# Designing a nanobody against UPF0235 protein DMG25_06160

The target is UPF0235 protein DMG25_06160: MARLPETSFHIDGNSVSFWVQVKPRSSRQGLELASPGELYLRIHAAPTEGQANEACVQFLARHLRLPQNSVSILAGSRSRRKLIRVTGRSARETVERLQTLVALGTEKESPESKAGRKRSRERGRLTTDN

The starting nanobody, numbered sequentially along its chain, is: QVQLQESGGGLVQAGGSLRVSCAASGRTSSIYATAWFRQAPGKEREFLAAMLRGGLTDYGDSVRGRFTISRDYAKNSVDLQLDGLRPEDTAVYYCAAALELKDIENPNNYDYWGQGTQVTVSS

Modelled complex:
């Protein structure tokens, strides 16, 4: 099961901060572990600053079940490499939900997951993330 | 309520290295981010690096890979190691502290500033 190292998360009170590399114009949205300590955040939106930033915030808020104003971009607003801050009720719960999203998103991109897709398997997550 | 004091500036040859230090005093437990900026004459302040409470760091694109921000616990300072220096790195280097986390690359989000230390890189 793919997981980010715990050192990838900066915790301060109920806030959790972490880096993502944004991949705009993707056919699927999700968090994907690209290498140890490096996350891709795939979004449908075009690569323009406003659309990409809004899509990142909307995706994370939706899947973490938080209001959009609980998610902000601390750095890299004009860059595909962004520092995201999430303020929820519990940093621990937020980290665990993030790790679940990472595991699911990384599973879809693994060689074993791609081999499973040859059987026309439908994953509801892809259709519900839009 | 927070005072910042930079040190370590000076004259160095191109390709050389220098270490600048930022000592903080006062209510330092209130600091969520410490950052280094620089400003050359006639230019806007440029973000170089930041260290968040807990050790998370961020770098400006122009200095990523050449500059390293770190905490020196013996000196109780946040230092910026300047490697591979070029004449265009010549500037006044400023330390800044923020009491809130907002866009950490924006100098307007920093509440306290040091007086600056001059770094001059000769050809």

All structures and binding outcomes here are computed rather than measured.

Variant 1. Compared with the starting design, our first reference, I104Y ranks far lower for predicted binding. Binder I104, in CDR3, makes a backbone-to-backbone hydrogen bond with target L74 and rests against target A75. With tyrosine, no reliable binding arrangement emerges. The larger ring may not fit where the two backbones come so close.

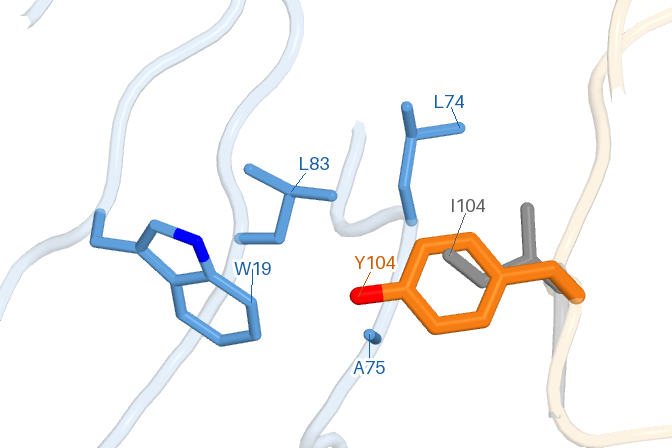
Binder I104Y overlaid on the reference pose, with the old side chain gray, the new one orange, and target W19, L74, A75 and L83 blue. These views use one predicted model apiece and draw its polar contacts as dashes; a bond that most other predictions lack is treated as absent in the text.

Variant 2. Carrying Y32S, L56F, D58Q and L101A, the binder is probably much weaker than the reference. Binder L56 normally lies against target H10 and L83, D58 against target W19, and L101 against target L74, while Y32 grazes target D12. The variant cannot be placed confidently, and with all three CDR loops altered, no single swap can be blamed.

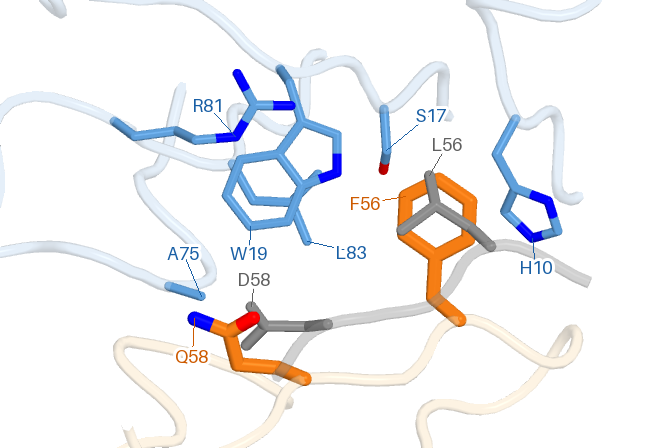
Binder L56F and D58Q near target H10, W19 and L83.

Variant 3. Together, S29F, L56I and D58H render the binder far less sticky in the prediction. Binder S29, in CDR1, has no lasting contact to lose. The two CDR2 swaps reshape side chains facing target H10, L83 and W19, but the complex is too uncertain to show what matters.

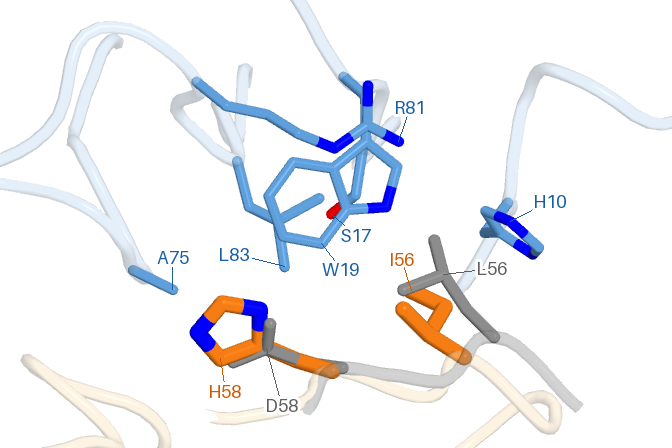
Binder L56I and D58H near target H10, W19 and L83.

Variant 4. The variant with Y32F, L52V, L56F and D103S should bind much less avidly than the reference. The binder loses a hydroxyl near target D12 and a charge near target S77. Of its two leucines touching target H10, one shrinks and the other becomes aromatic. The new contacts cannot be modelled dependably.

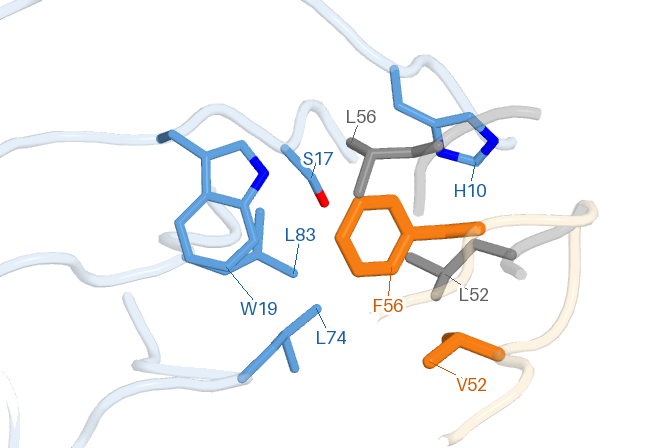
Binder L56F and L52V with target H10, W19, L74 and L83.

Variant 5. If Y32N, L52F and D103I are introduced, the predicted result is severe impairment. Binder L52, against target H10, gains bulk, while the lightly engaged Y32 loses its ring and D103 becomes hydrophobic. Without a trustworthy pose, the cause stays open.

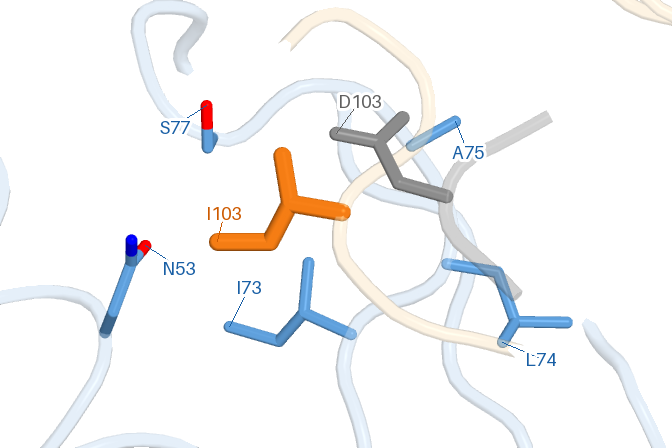
Binder D103I beside target I73, L74, A75 and S77.

Variant 6. With R53Q, L56F and D58N included, the binder is expected to fall far short of the reference. Binder R53 has a backbone hydrogen bond with target H10, and L56 and D58 cover target H10, L83 and W19. No convincing pose remains. L56F recurs in poor combinations, which makes it a suspect without isolating its effect.

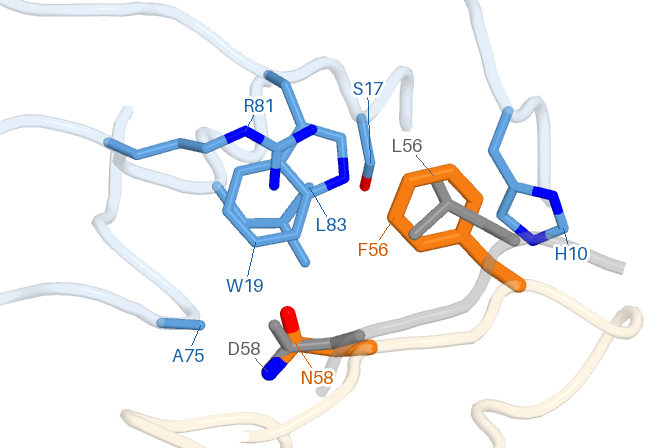
Binder L56F and D58N near target H10, W19 and L83.

Variant 7. Set against the reference, T57Y ranks lower for predicted binding. This binder CDR2 position only brushes target W19, whether it holds threonine or tyrosine. The ring gains no real contact, though that does not explain the decline.

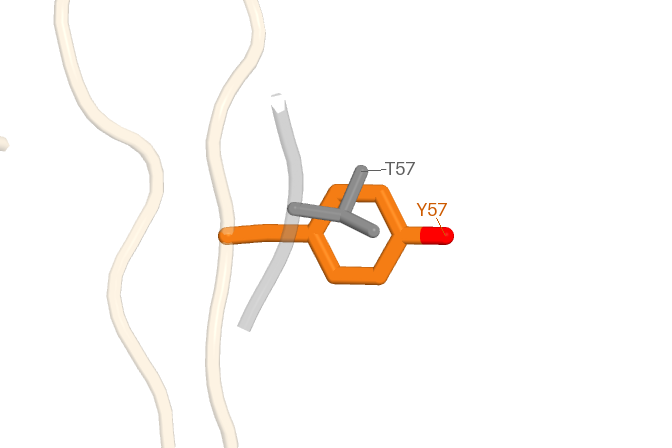
Binder T57Y, with no target residue near enough to draw.

Variant 8. With L52F, R53T and G54L, the binder is probably far weaker than the reference. All three binder positions lie in CDR2, by target H10, and the variant has no reliable placement. Adding bulk while removing a flexible glycine could distort the loop, but that is conjecture.

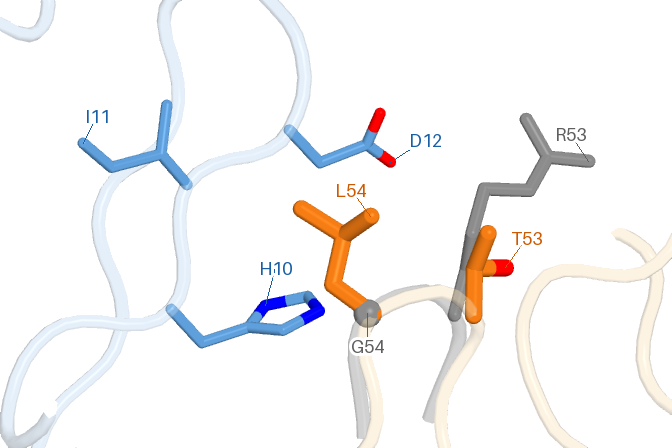
Binder G54L and R53T overlaid on the reference pose, with target H10, I11 and D12.

Variant 9. G54I, T57I, D58N and D103N leave the binder's predicted stickiness about the same. Two marginal binder positions engage: I54 meets target H10 and D12, and N103 touches target L74 and hydrogen-bonds to target S77. Binder N58 stays against target W19, while I57 loses its faint contact there. Extra contacts do not guarantee a gain, and the starting design remains the reference.

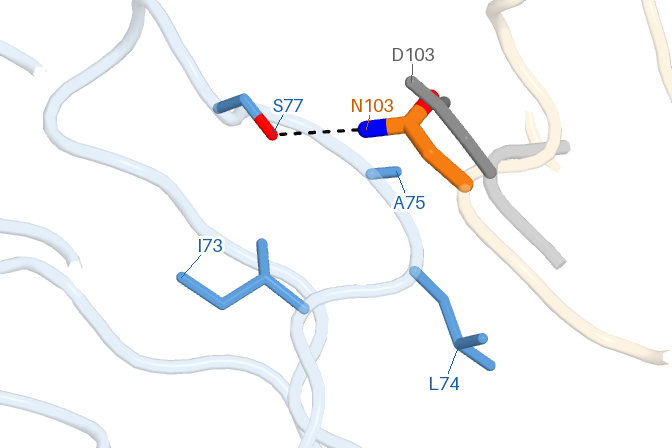
Binder D103N beside target I73, L74, A75 and S77.

Variant 10. The Y32R, G55K and L101W variant should bind less avidly than the reference. Positive charges arrive at binder positions that skim target D12 and H10, and a bulky indole replaces the leucine against target L74. The pose is too uncertain to separate charge from size.

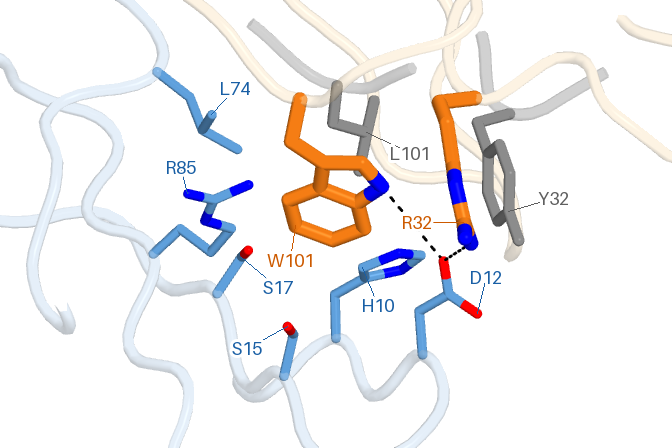
Binder L101W and Y32R with target D12, L74 and R85.

Variant 11. If G54P is introduced, the prediction is impaired binding. Binder G54 lightly touches target H10, whereas proline makes no steady contact. Proline restricts the backbone and lacks an amide hydrogen, so it may suit this CDR2 turn poorly.

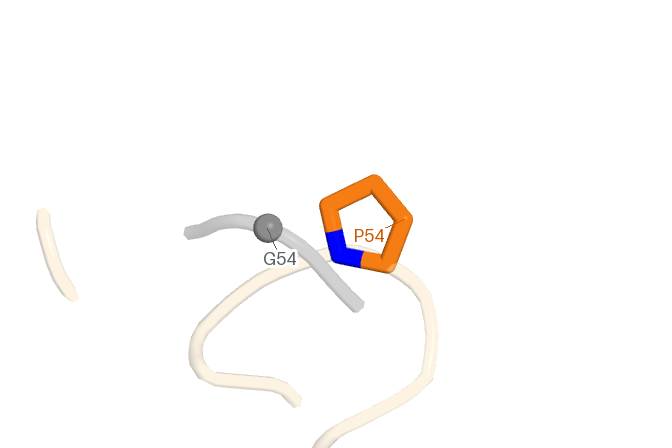
Binder G54P, with the reference overlaid on the new pose and no target residue near enough to draw.

Variant 12. With G54E, L56I and D103Y included, the binder is predicted to outbind the reference. Binder D103 only skims target L74, A75 and S77, but Y103 lies against all three and hydrogen-bonds to target S77 and the backbone of G76 and S77. Tyrosine offers both a broad surface and a polar group, which plausibly suits this junction of strand and loop. Binder E54 hydrogen-bonds to target S17, despite touching the similarly charged target D12, and I56 keeps leucine's partners. Elsewhere, binder R53 gains a salt bridge to target D12 and I104 settles against target L74, while binder E105 leaves target A75. The three swaps share the credit and form the new reference.

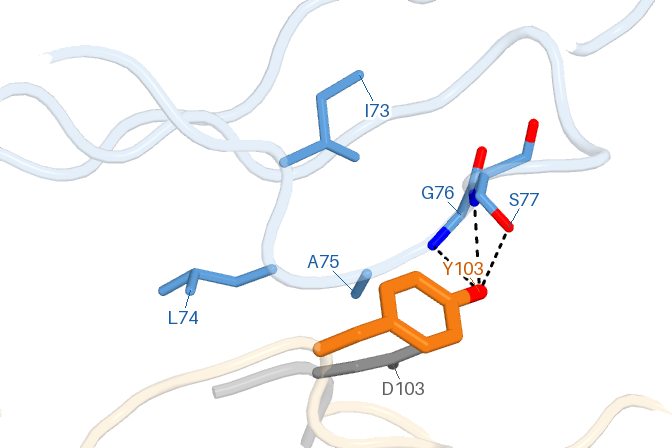
Binder D103Y beside target L74, A75, G76 and S77.

Variant 13. Benchmarked against this reference, the variant with L52F, T57E, D58V and L101P ranks higher for predicted binding. Binder L52 by now barely reaches target L74 and L83, and F52 presses against both. Binder V58 keeps target W19 and adds target A75. Better coverage of these hydrophobic residues is a reasonable explanation, although neither swap is isolated. Binder E57 remains peripheral, and P101 keeps target R85 but gives up target L74. Binder Y32 now touches and hydrogen-bonds to target R85, and binder R64 no longer sits near the positive target R81. The hydrogen bonds to target S17 and G76 disappear. All four swaps carry forward.

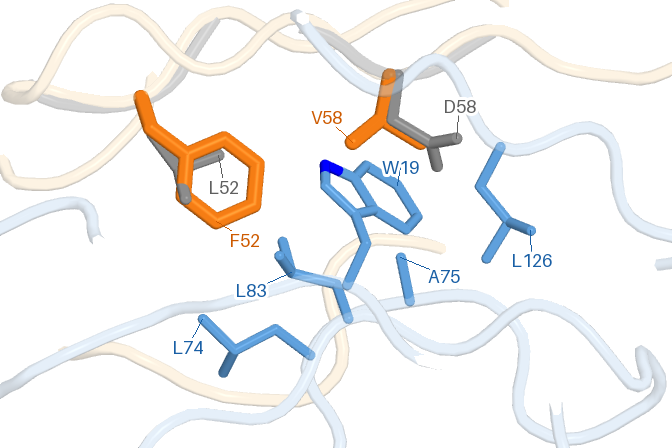
Binder D58V and L52F with target W19, L74, A75 and L83, the earlier binder overlaid on the new pose.

Variant 14. Carrying Y32K, I56Y, Y59R and K102V, the binder is probably much weaker than the reference. Binder K32 loses tyrosine's contacts with target L74 and R85, and may be repelled by that arginine. Binder Y56 adds a hydrogen bond to target W19, while R59 and V102 make little or no contact. The binder shifts, with Y103 gaining backbone hydrogen bonds to target I73 and L74, but V58 leaving target A75 and P101 leaving target R85. The new bonds apparently cannot compensate.

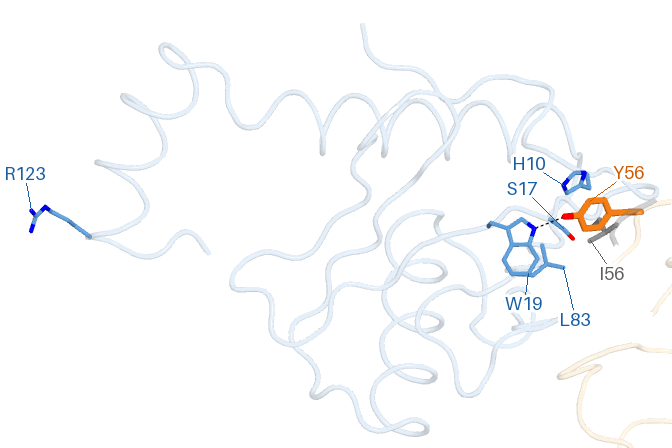
Binder I56Y near target H10, W19 and L83.

Variant 15. Y32F renders the binder about as sticky as the reference in the prediction. Binder F32 still rests on target L74 and R85 but cannot hydrogen-bond to the arginine, and binder R53 now lies near that like charge. The hydroxyl seems dispensable, and the reference keeps Y32.

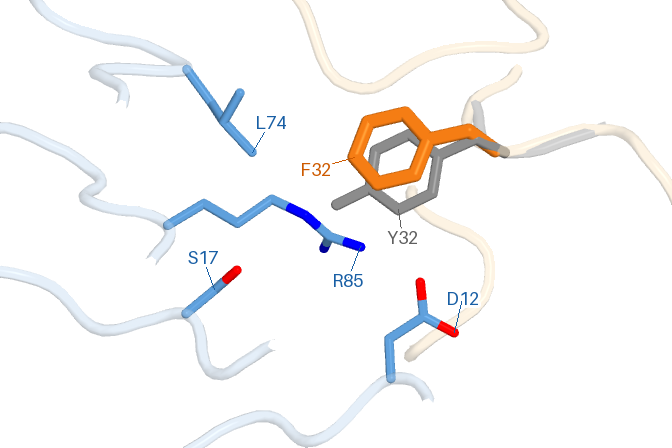
Binder Y32F with target D12, S17, L74 and R85.

Variant 16. The variant with I56F, V58N, Y59H and Y103G should bind far less avidly than the reference. Binder Y59 has no steady contact, but the other swaps add bulk by target H10 and L83, put a polar group by target W19, and remove the ring lying along target L74, A75 and S77. Any could contribute, and no dependable pose distinguishes them.

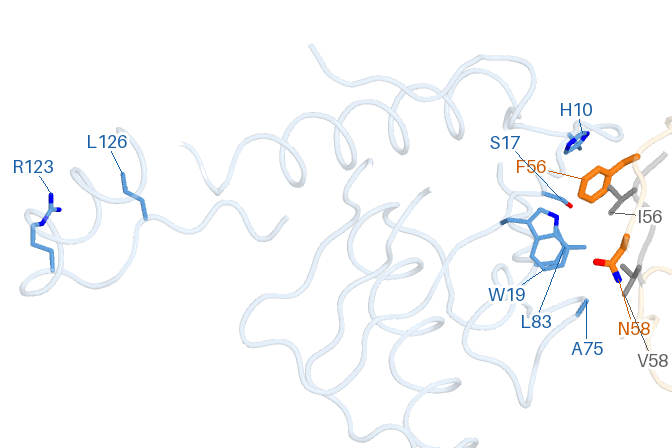
Binder I56F and V58N near target H10, W19, A75 and L83.

Variant 17. If Y32E is introduced, the predicted result is improvement. This binder CDR1 position trades ring packing and a hydrogen bond for a salt bridge with target R85, which seems to outweigh having target D12 nearby. Binder Y103 also rearranges, giving up packing against target L74 and A75 to touch target I73 and form backbone-to-backbone hydrogen bonds with I73 and L74. Binder P101 leaves target R85. Here the gain belongs to a single swap, which joins the reference.

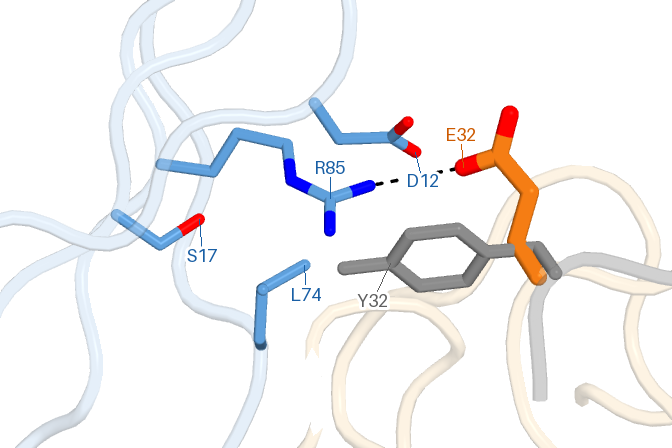
Binder Y32E with target D12, S17, L74 and R85.

Variant 18. With E54R included, the binder is expected to underperform the reference by a wide margin. Binder E54 by now forms a salt bridge with target R85 while touching target D12. Arginine removes that apparent charge conflict and pairs with target D12, but forfeits the bridge to R85. Since binder R53 already pairs with target D12, an acid facing target R85 is probably worth more. The reference keeps E54.

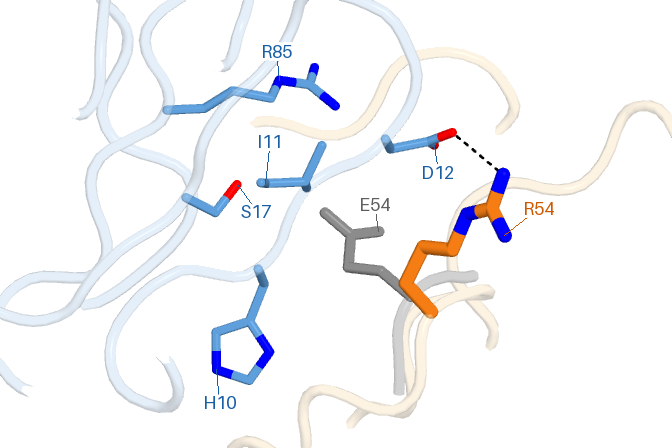
Binder E54R with target H10, D12, S17 and R85.

The best design is variant 17, which carries Y32E, L52F, G54E, L56I, T57E, D58V, L101P and D103Y. It ranks far above the start for predicted binding, and its interface is modelled with confidence.

Its sequence is: QVQLQESGGGLVQAGGSLRVSCAASGRTSSIEATAWFRQAPGKEREFLAAMFREGIEVYGDSVRGRFTISRDYAKNSVDLQLDGLRPEDTAVYYCAAALEPKYIENPNNYDYWGQGTQVTVSS

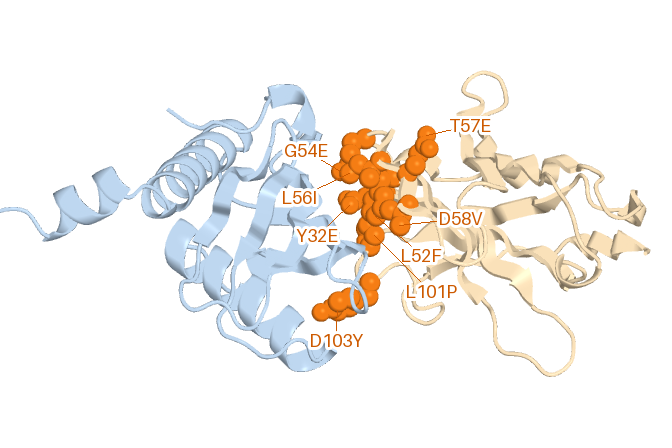
The whole final complex, with the target pale blue, the binder pale orange and side chains that differ from the start as orange spheres.

The predictions favor a binder that complements both of the target's neighboring charges. Glutamates at binder positions 32 and 54 pair with target R85, while binder R53 pairs with target D12. The two acids have the most direct support, from single swaps.

They also favor hydrophobic side chains in CDR2: binder F52 against target L74 and L83, I56 against target H10, W19 and L83, and V58 against target W19 and A75. In CDR3, binder Y103 and I104 pair their backbones with the target strand at I73 and L74, while binder E105 touches target A75 and hydrogen-bonds to the backbone of target G76. The choices at binder positions 52, 56, 58 and 103 rest on combined swaps, and context matters, since L52F and L56I also appear in poor variants.

The predictions argue against tyrosine at binder positions 104 and 57, and against proline or arginine at 54. More tentatively, because these occur only in combinations, they disfavor an aromatic ring at 56 and a positive charge at 32.